# Minibinder substitutions against a helix-turn-helix type 11 protein

The target was a helix-turn-helix type 11 domain-containing protein from Planctomycetota.

Target sequence: MGRKKVDASAVSLTSLRAARLYRLLTLLRSGPQTRAALLRRLKLDVRGFYRDLESLRALGIEVNVGDDTKYTLVGEVDDALAKLPFPDPGLNVRDALQLSIGNSSAHRKLKQRVNSFLNGPRGGPNKPR

Starting binder sequence: PSLEEIIRSILERGKRRGMHPFDAAFLAFNVAYRYKGEELKEALAILLRAMRQTYDEKDYEDLFVIYYTPEDLAEAEALQ

In silico complex, binder last:
């Protein structure tokens, strides 16, 4: 079986990998970093480091390396975090209903998922109001 | 400049500056992945050719297993 890059839009990340990608992004937010510093701070080998960089690219998060061989995040960290999937938090229905109250884009996303749940397996154009 | 000229410039500049092949290849992959669909296939074929012309296989093959699936590599080879 050949190795295939996972389409990040279709697959959730493991908690450990999501946490490592988050940490990499926060290190890059601090400013340009050499490869050696990133490997040391993240406790990664070279293949793991470039695997993580490819995961970010697949998510639409661009990292660059300059002539000074320092790695930088292209764009704002907040925009990058918006593209990083959050692992399943294990929410129950009561907590999901309570957390869905609000008007931000994040609240609307949770409301959409709660509404899909409440519509049941027959969700579609004829769902009750 | 053409996509091929851009990619070769990145790799040759990196080599002249003593940049590690992984750093130079990462820059070139970033450029290639700006493209989609058939243009991406062409970009990856150009990148494969440029990497082979610039480095020994030992220096970059570990990156290829991360960036190319067997299907992507086969498609890039077909476009050589």
């Amino acid at each position: 079986m050949g190795r295939k890059k996972v389409d990040a839009s279709a697959v959730s990340l493991t908690s450990l990998r999501a946490a490592r990608l988050y940490r990499l992004l926060t290190l890059l937010r601090s400013g340009p970093q050499t490869r050696a510093a990133l490997l040391r701070r993240l406790k990664l080998d070279v293949r793991g480091f470039y695997r993580d960089l490819e995961s970010l690219r697949a998510l639409g998060i661009e990292v660059n390396v300059g002539d000074d061989t320092k790695y930088t995040l292209v764009g704002e960290v907040d925009d990058a975090l918006a593209k990083l999937p959050f692992p399943d938090p294990g929410l129950n229905v009561r907590d999901a209903l309570q957390l869905s109250i609000g008007n931000s884009s994040a609240h609307r996303k949770l409301k959409q998922r709660v509404n899909s749940f409440l519509n049941g397996p027959r969700g579609g154009p004829n769902k009750p109001r | 400049p053409s996509l091929e000229e851009i990619i070769r410039s990145i790799l040759e500049r990196g080599k002249r500056r003593g940049m590690h092949p992984f750093d130079a290849a990462f820059l070139a992959f970033n450029v290639a992945y700006r493209y989609k669909g058939e243009e991406l296939k062409e970009a990856l074929a150009i990148l494969l050719r440029a990497m082979r012309q610039t480095y020994d296989e030992k220096d970059y093959e570990d990156l290829f297993v991360i960036y190319y699936t067997p299907e992507d590599l086969a498609e890039a080879e077909a476009l050589q």

All structures and changes in binding described here were predicted, and none was measured.

## Helices 2 and 4 around target Y50 and V63

The first mutant, F22V/N30M, altered binder helix 2, where F22 lay against target V46 and Y50 and N30 hydrogen-bonded to the backbone of target V63. Predicted binding was weaker, so the starting design remained the parent sequence. No reliable pose emerged, but lost aromatic surface or a lost hydrogen bond could have been responsible.

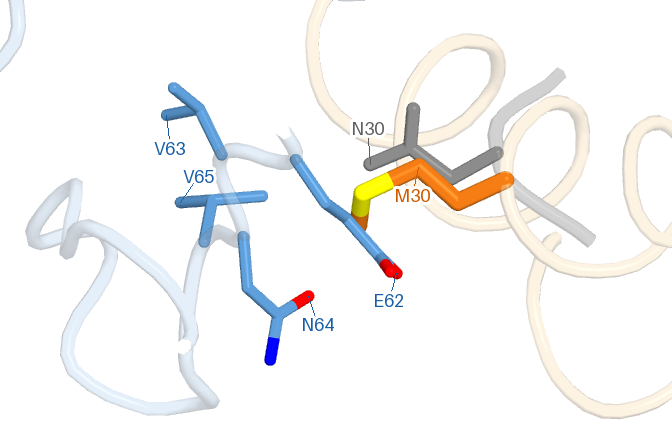
N30M overlaid on the parent pose near target V63 and N64, with the old side chain gray, the new one orange and target residues blue. The close-ups each come from a single predicted structure, whose polar contacts are dashed; a bond that most other predictions lack is treated as absent in the text.

R17M/N30D changed the same asparagine along with R17 of helix 1, which only grazed target D67. It underperformed in silico and could not be placed with confidence. One possible reason is that aspartate lacks asparagine's hydrogen-bond donor.

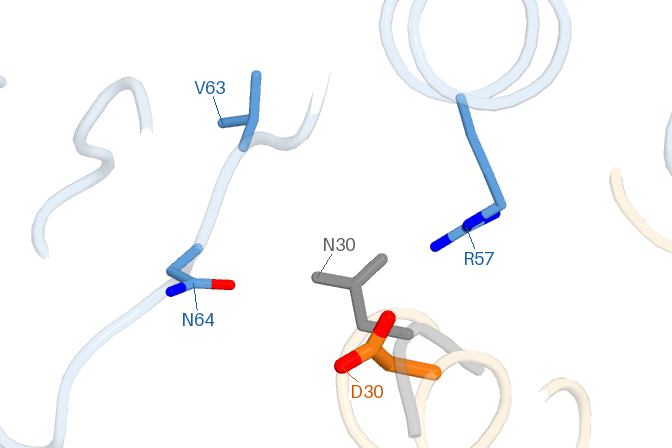
N30D beside target R57, V63 and N64.

L63A shortened a helix 4 leucine that rested on target Y50. The result was a predicted loss. The pose was uncertain, but alanine was probably too small to cover the tyrosine ring or support the binder's own packing.

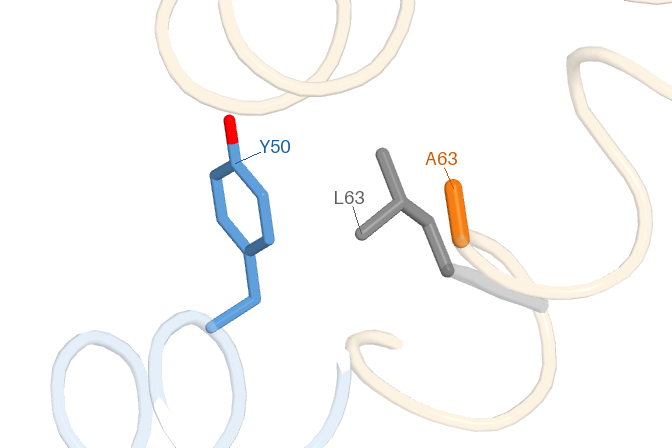
L63A beside target Y50.

Also on helix 4, V65E/Y67R replaced a valine that brushed target R3 and R47 and a tyrosine that leaned on target E54. Predicted affinity was lower. Although both new charges looked complementary to those neighbours, there was no dependable pose to explain the result.

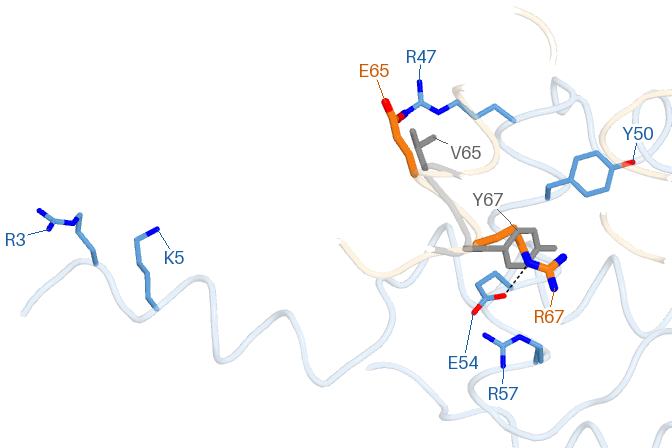
V65E/Y67R with target R3, R47 and E54.

In F26V/P70W, the original helix 2 phenylalanine sat among target Y50, L53, V63, N64, V65 and Y71, while the helix 5 proline touched target G2. This mutant underperformed the parent sequence in silico. Its placement was unresolved; valine probably underfilled the hydrophobic pocket, though the tryptophan may also have mattered.

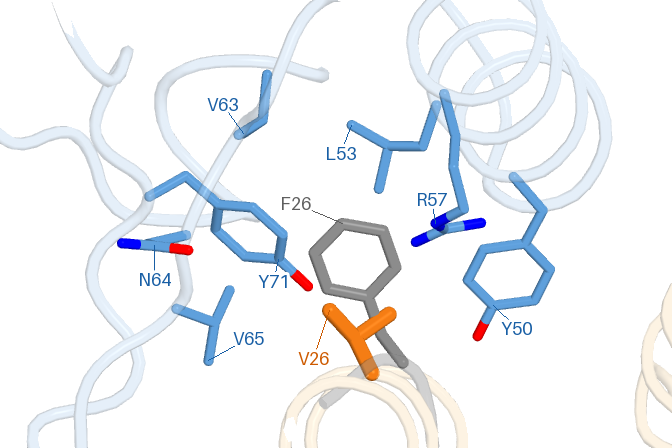
F26V among target Y50, L53, V63, V65 and Y71.

F22E/Y33I removed two helix 2 rings, one contacting target V46 and Y50 and the other target R57. Predicted binding weakened, and no trustworthy pose was found. Glutamate plausibly suited the nonpolar patch poorly, and isoleucine offered no flat face to the arginine.

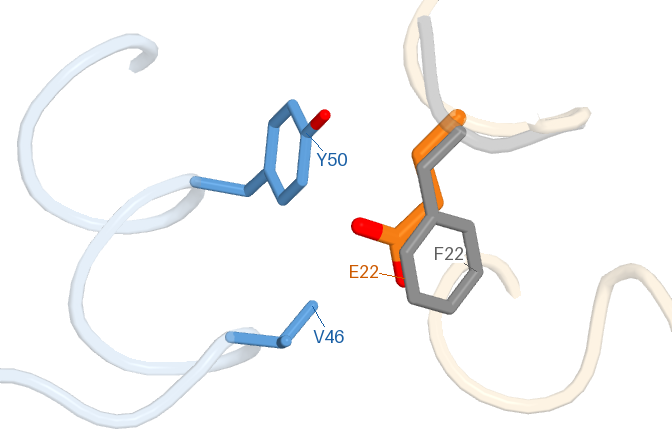
F22E overlaid on the parent pose near target V46 and Y50.

## The charged rim and the pocket it surrounds

D23E/I66E involved both helices. Binder D23 had formed a salt bridge with target R35 and hydrogen bonds with Y50 and Y71, while binder I66 had touched target R47, Y50 and E54. The pair gave a predicted gain and became the parent sequence. In a shifted pose, E23 kept the bridge to target R35 and E66 paired with target R51, while binder R13 lost its bridge to target D67. Added negative charge may have suited this arginine-rich surface, but neither substitution could be credited alone.

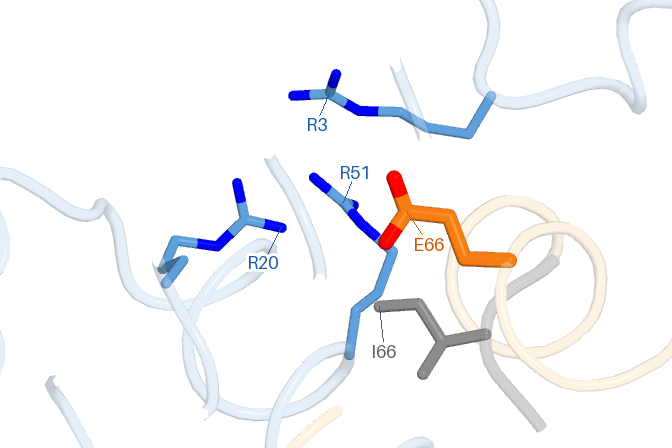
I66E near target R3, R20 and R51, with the earlier binder overlaid on the new pose.

F26Y/E66I added a hydroxyl to the ring lodged among target Y50, L53, R57, V65 and Y71, and removed the glutamate paired with target R51. Predicted affinity was essentially unchanged, and the parent sequence was kept. The pose moved, with Y26 hydrogen-bonding to the target V63 backbone, I66 meeting target R47, and binder F29 leaving target E54 and R57. Gains and losses may have cancelled.

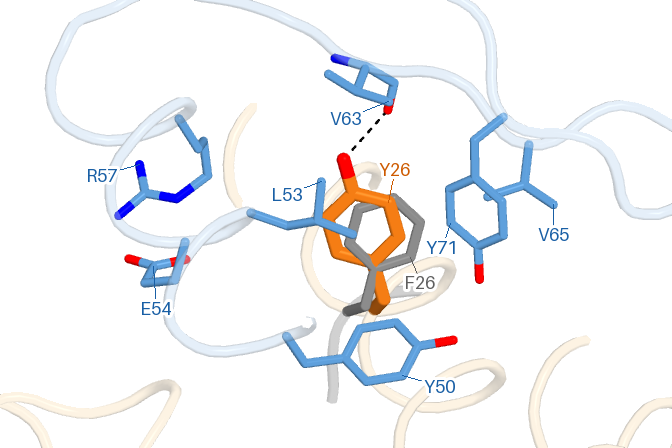
F26Y among target Y50, L53, V63 and Y71.

L27M/F29K replaced a helix 2 leucine that scarcely reached target V65 and a phenylalanine lying across target E54 and R57. It outperformed in silico, and both substitutions were carried forward. M27 settled against target V65, while K29 retained the ring's neighbours and added a salt bridge to target E54. As the pose shifted, binder E23 gained hydrogen bonds to target Y50 and Y71. Longer reach, charge pairing or both could explain the gain.

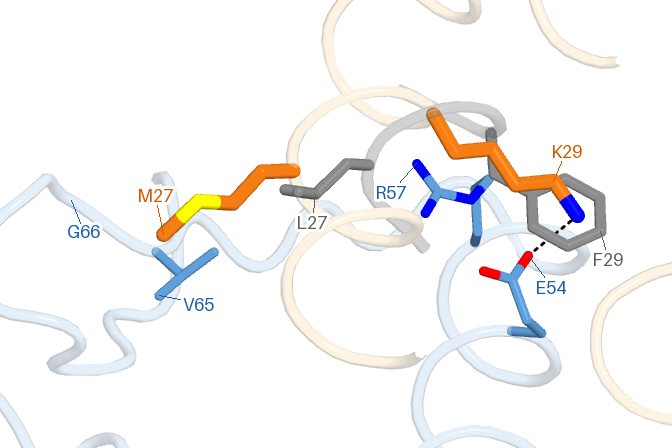
L27M/F29K with target E54, R57 and V65.

## Helix 2 along the target's strand and helix

N30V removed the amide that now hydrogen-bonded to both target R57 and the V63 backbone. Predicted binding was far weaker. Valine made only glancing contact with the target strand, and binder E23 and Y67 lost hydrogen bonds to target Y50 and E54, respectively. This single substitution suggested that the asparagine's polar contacts helped seat the whole interface.

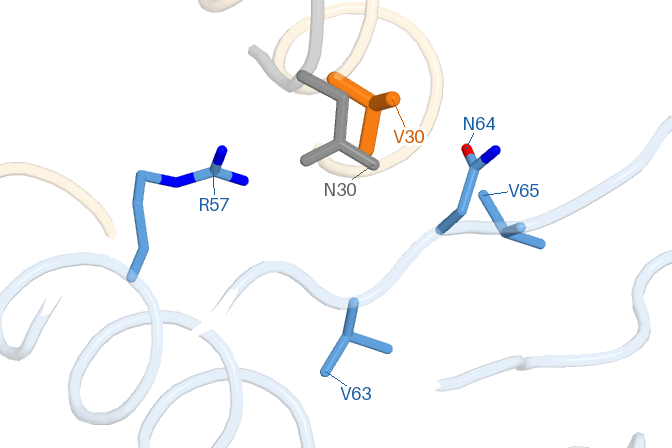
N30V beside target R57, V63, N64 and V65.

N30W/Y33Q exchanged that amide for a bulky ring and took away the tyrosine resting on target R57. A large predicted loss followed, with no reliable pose. Tryptophan probably could not reproduce the asparagine's hydrogen bonds, although the glutamine's share was unknown.

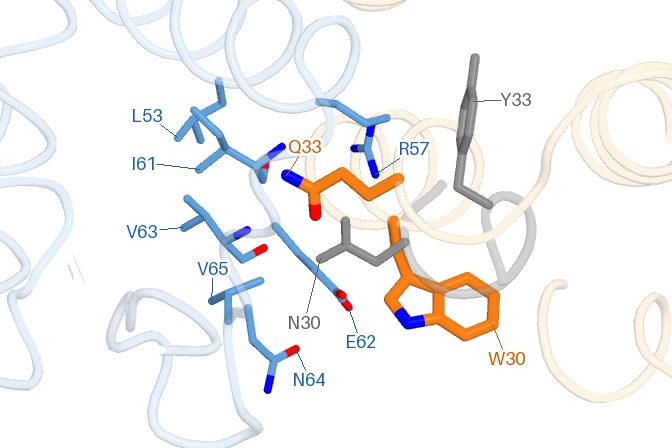
N30W/Y33Q overlaid on the parent pose near target R57, V63 and N64.

F26Y was next made alone, on the ring surrounded by target Y50, L53, R57, V63, V65 and Y71. Predicted binding held level, and F26 stayed. Tyrosine kept much of the packing and again bonded to the target V63 backbone, perhaps just repaying the cost of burying its hydroxyl.

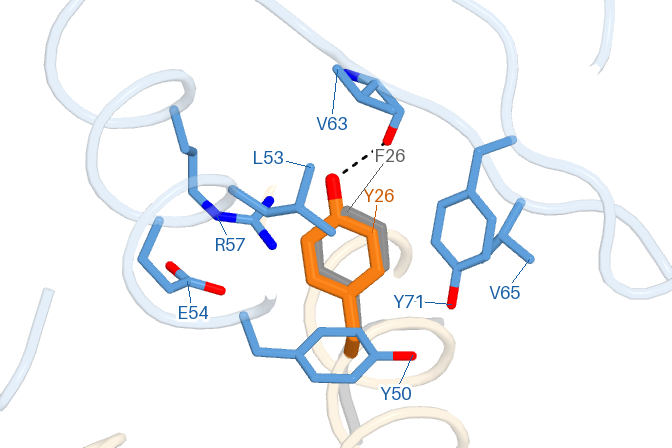
F26Y with target Y50, L53, V63, V65 and Y71.

K29D/P70E reversed the charge of the lysine paired with target E54 and replaced a proline that had no persistent target contact. Predicted affinity was much lower. The complex could not be modelled confidently, but repulsion between D29 and target E54 was a plausible contributor.

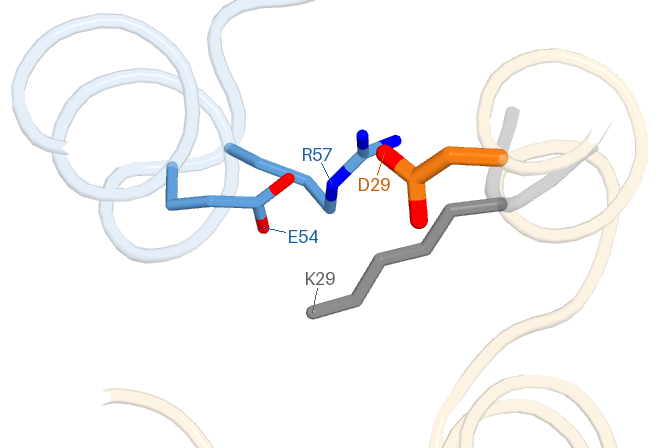
K29D overlaid on the parent pose near target E54 and R57.

F22D/F26L removed the ring covering target V46, R47 and Y50 together with the ring filling the adjacent pocket. The mutant underperformed by a wide margin in silico. No convincing pose remained, possibly because so much nonpolar packing around target Y50 went at once.

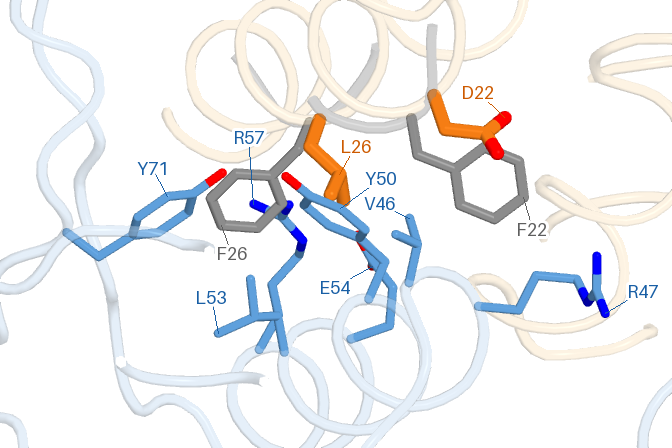
F22D/F26L overlaid on the parent pose near target V46, Y50 and L53.

F22I/F26W replaced the same two rings flanking target Y50 with other hydrophobic side chains. The predicted loss was large. I22 no longer reached target V46, and W26 occupied the pocket in a shifted pose. Binder N30 lost its bond to the target V63 backbone, and binder D62 its salt bridge to target R47. Shape therefore seemed to matter as well as hydrophobicity, at one or both positions.

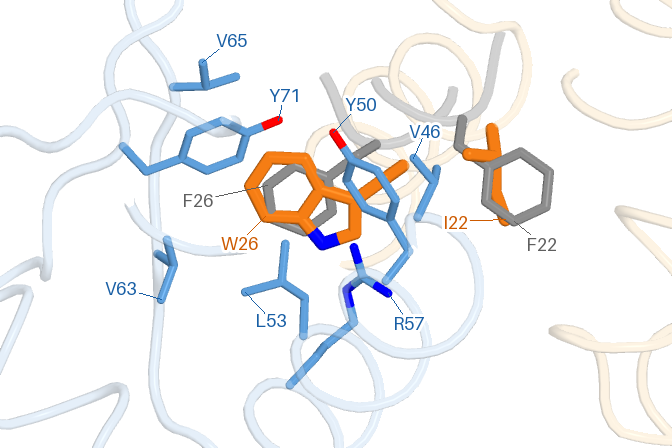
F22I/F26W among target V46, Y50, L53, V63 and Y71.

## Contacts near target R47, R57 and R35

E66I on its own restored the helix 4 isoleucine in place of a glutamate that by now paired with target R47. Predicted affinity was higher, and this mutant became the parent sequence. I66 lay against target R47 and Y50, although binder Y67 lost its hydrogen bond to target E54. Covering the target's tyrosine was probably worth more than an exposed salt bridge. This hinted that D23E had driven the earlier paired gain, though the background had since changed.

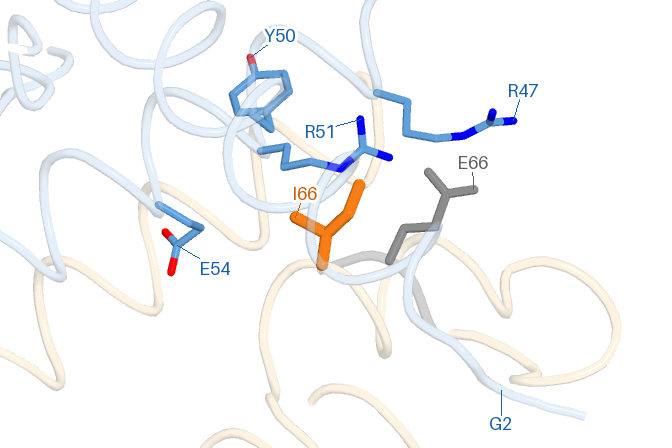
E66I beside target R47, Y50, R51 and E54.

N30D put a carboxylate in place of the similarly sized amide bonded to target R57 and the V63 backbone. Predicted binding was much weaker. D30 formed a salt bridge with target R57, but lost the backbone bond and sat near the like charge of target E62. As with the other replacements here, the site appeared to need a compact, neutral group able to both donate and accept hydrogen bonds.

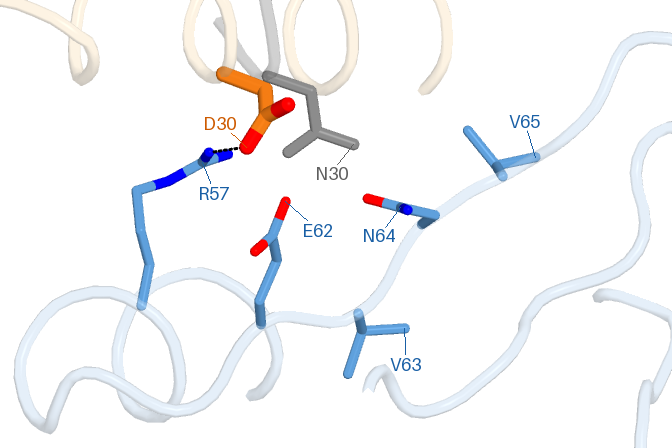
N30D with target R57, E62 and V63.

H20E/F22D placed acids at a loop histidine touching target V46 and at the phenylalanine covering target V46, R47 and Y50. It underperformed heavily in silico. E20 hardly reached target R35, whereas D22 paired with it, and binder E23 lost its links to target R35 and Y50. New contacts from binder R13 and R17 to target D67 apparently could not offset the missing ring and the disrupted polar network.

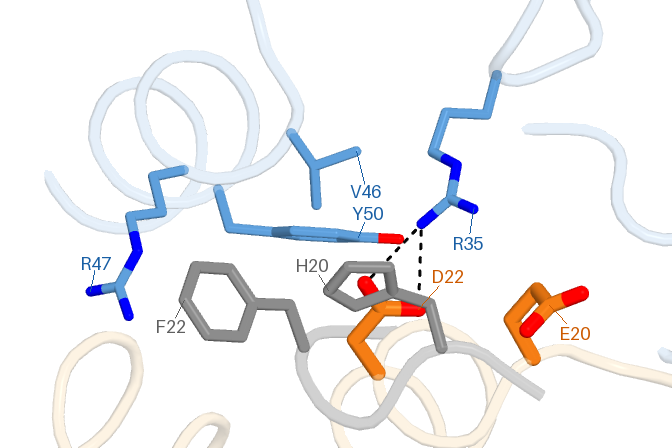
H20E/F22D near target R35, V46, R47 and Y50.

H20D changed only the loop residue resting on target V46. Predicted affinity was about the same, and the parent sequence was retained. D20 made a salt bridge with target R35 while binder E23 lost its hydrogen bond to target Y50, which may have been an even trade.

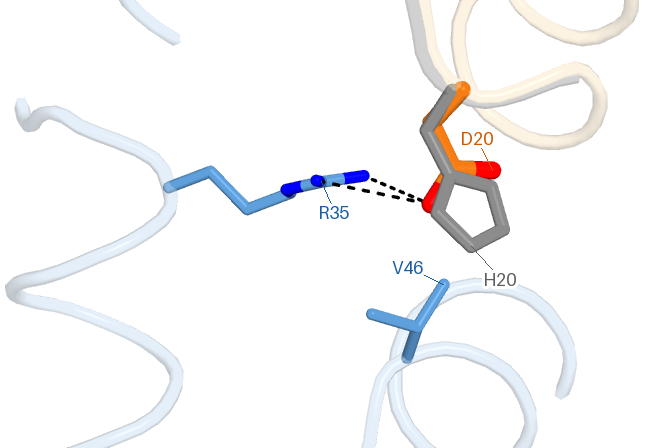
H20D near target R35 and V46.

## The whole interface

The best design carried D23E/L27M/F29K, with position 66 back at isoleucine. Its predicted binding was far stronger than that of the starting design, and its interface was modelled with confidence.

Final binder sequence: PSLEEIIRSILERGKRRGMHPFEAAFMAKNVAYRYKGEELKEALAILLRAMRQTYDEKDYEDLFVIYYTPEDLAEAEALQ

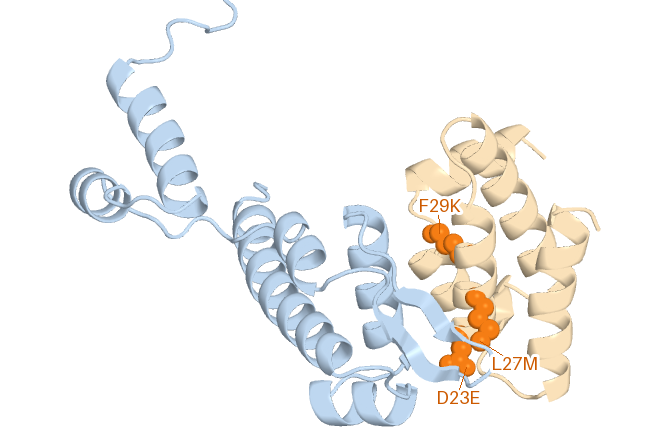
The final complex, with the target pale blue, the binder pale orange and side chains that differ from the start as orange spheres.

The predictions favored a nonpolar core around target Y50. On the binder, this meant phenylalanine at 22, phenylalanine or tyrosine at 26 to fill the pocket, leucine rather than alanine at 63, and isoleucine rather than glutamate at 66 in the final background. Beside that core, they favored asparagine at 30, linking target R57 and the V63 backbone.

At the rim, the preferred design paired binder E23 with target R35, binder K29 with target E54 and binder D62 with target R47. Its M27 reached target V65 and its Y33 covered target R57, although none of these rim residues was tested alone. Position 20 accepted either histidine or aspartate.

The clearest changes to avoid were valine or aspartate at 30. Mutants that removed the ring at 22, put valine, leucine or tryptophan at 26, or placed an acid at 29 also lost predicted affinity, always alongside a second substitution. Despite the target's many arginines, the predictions favored salt bridges mainly where core packing and the backbone hydrogen bond stayed intact.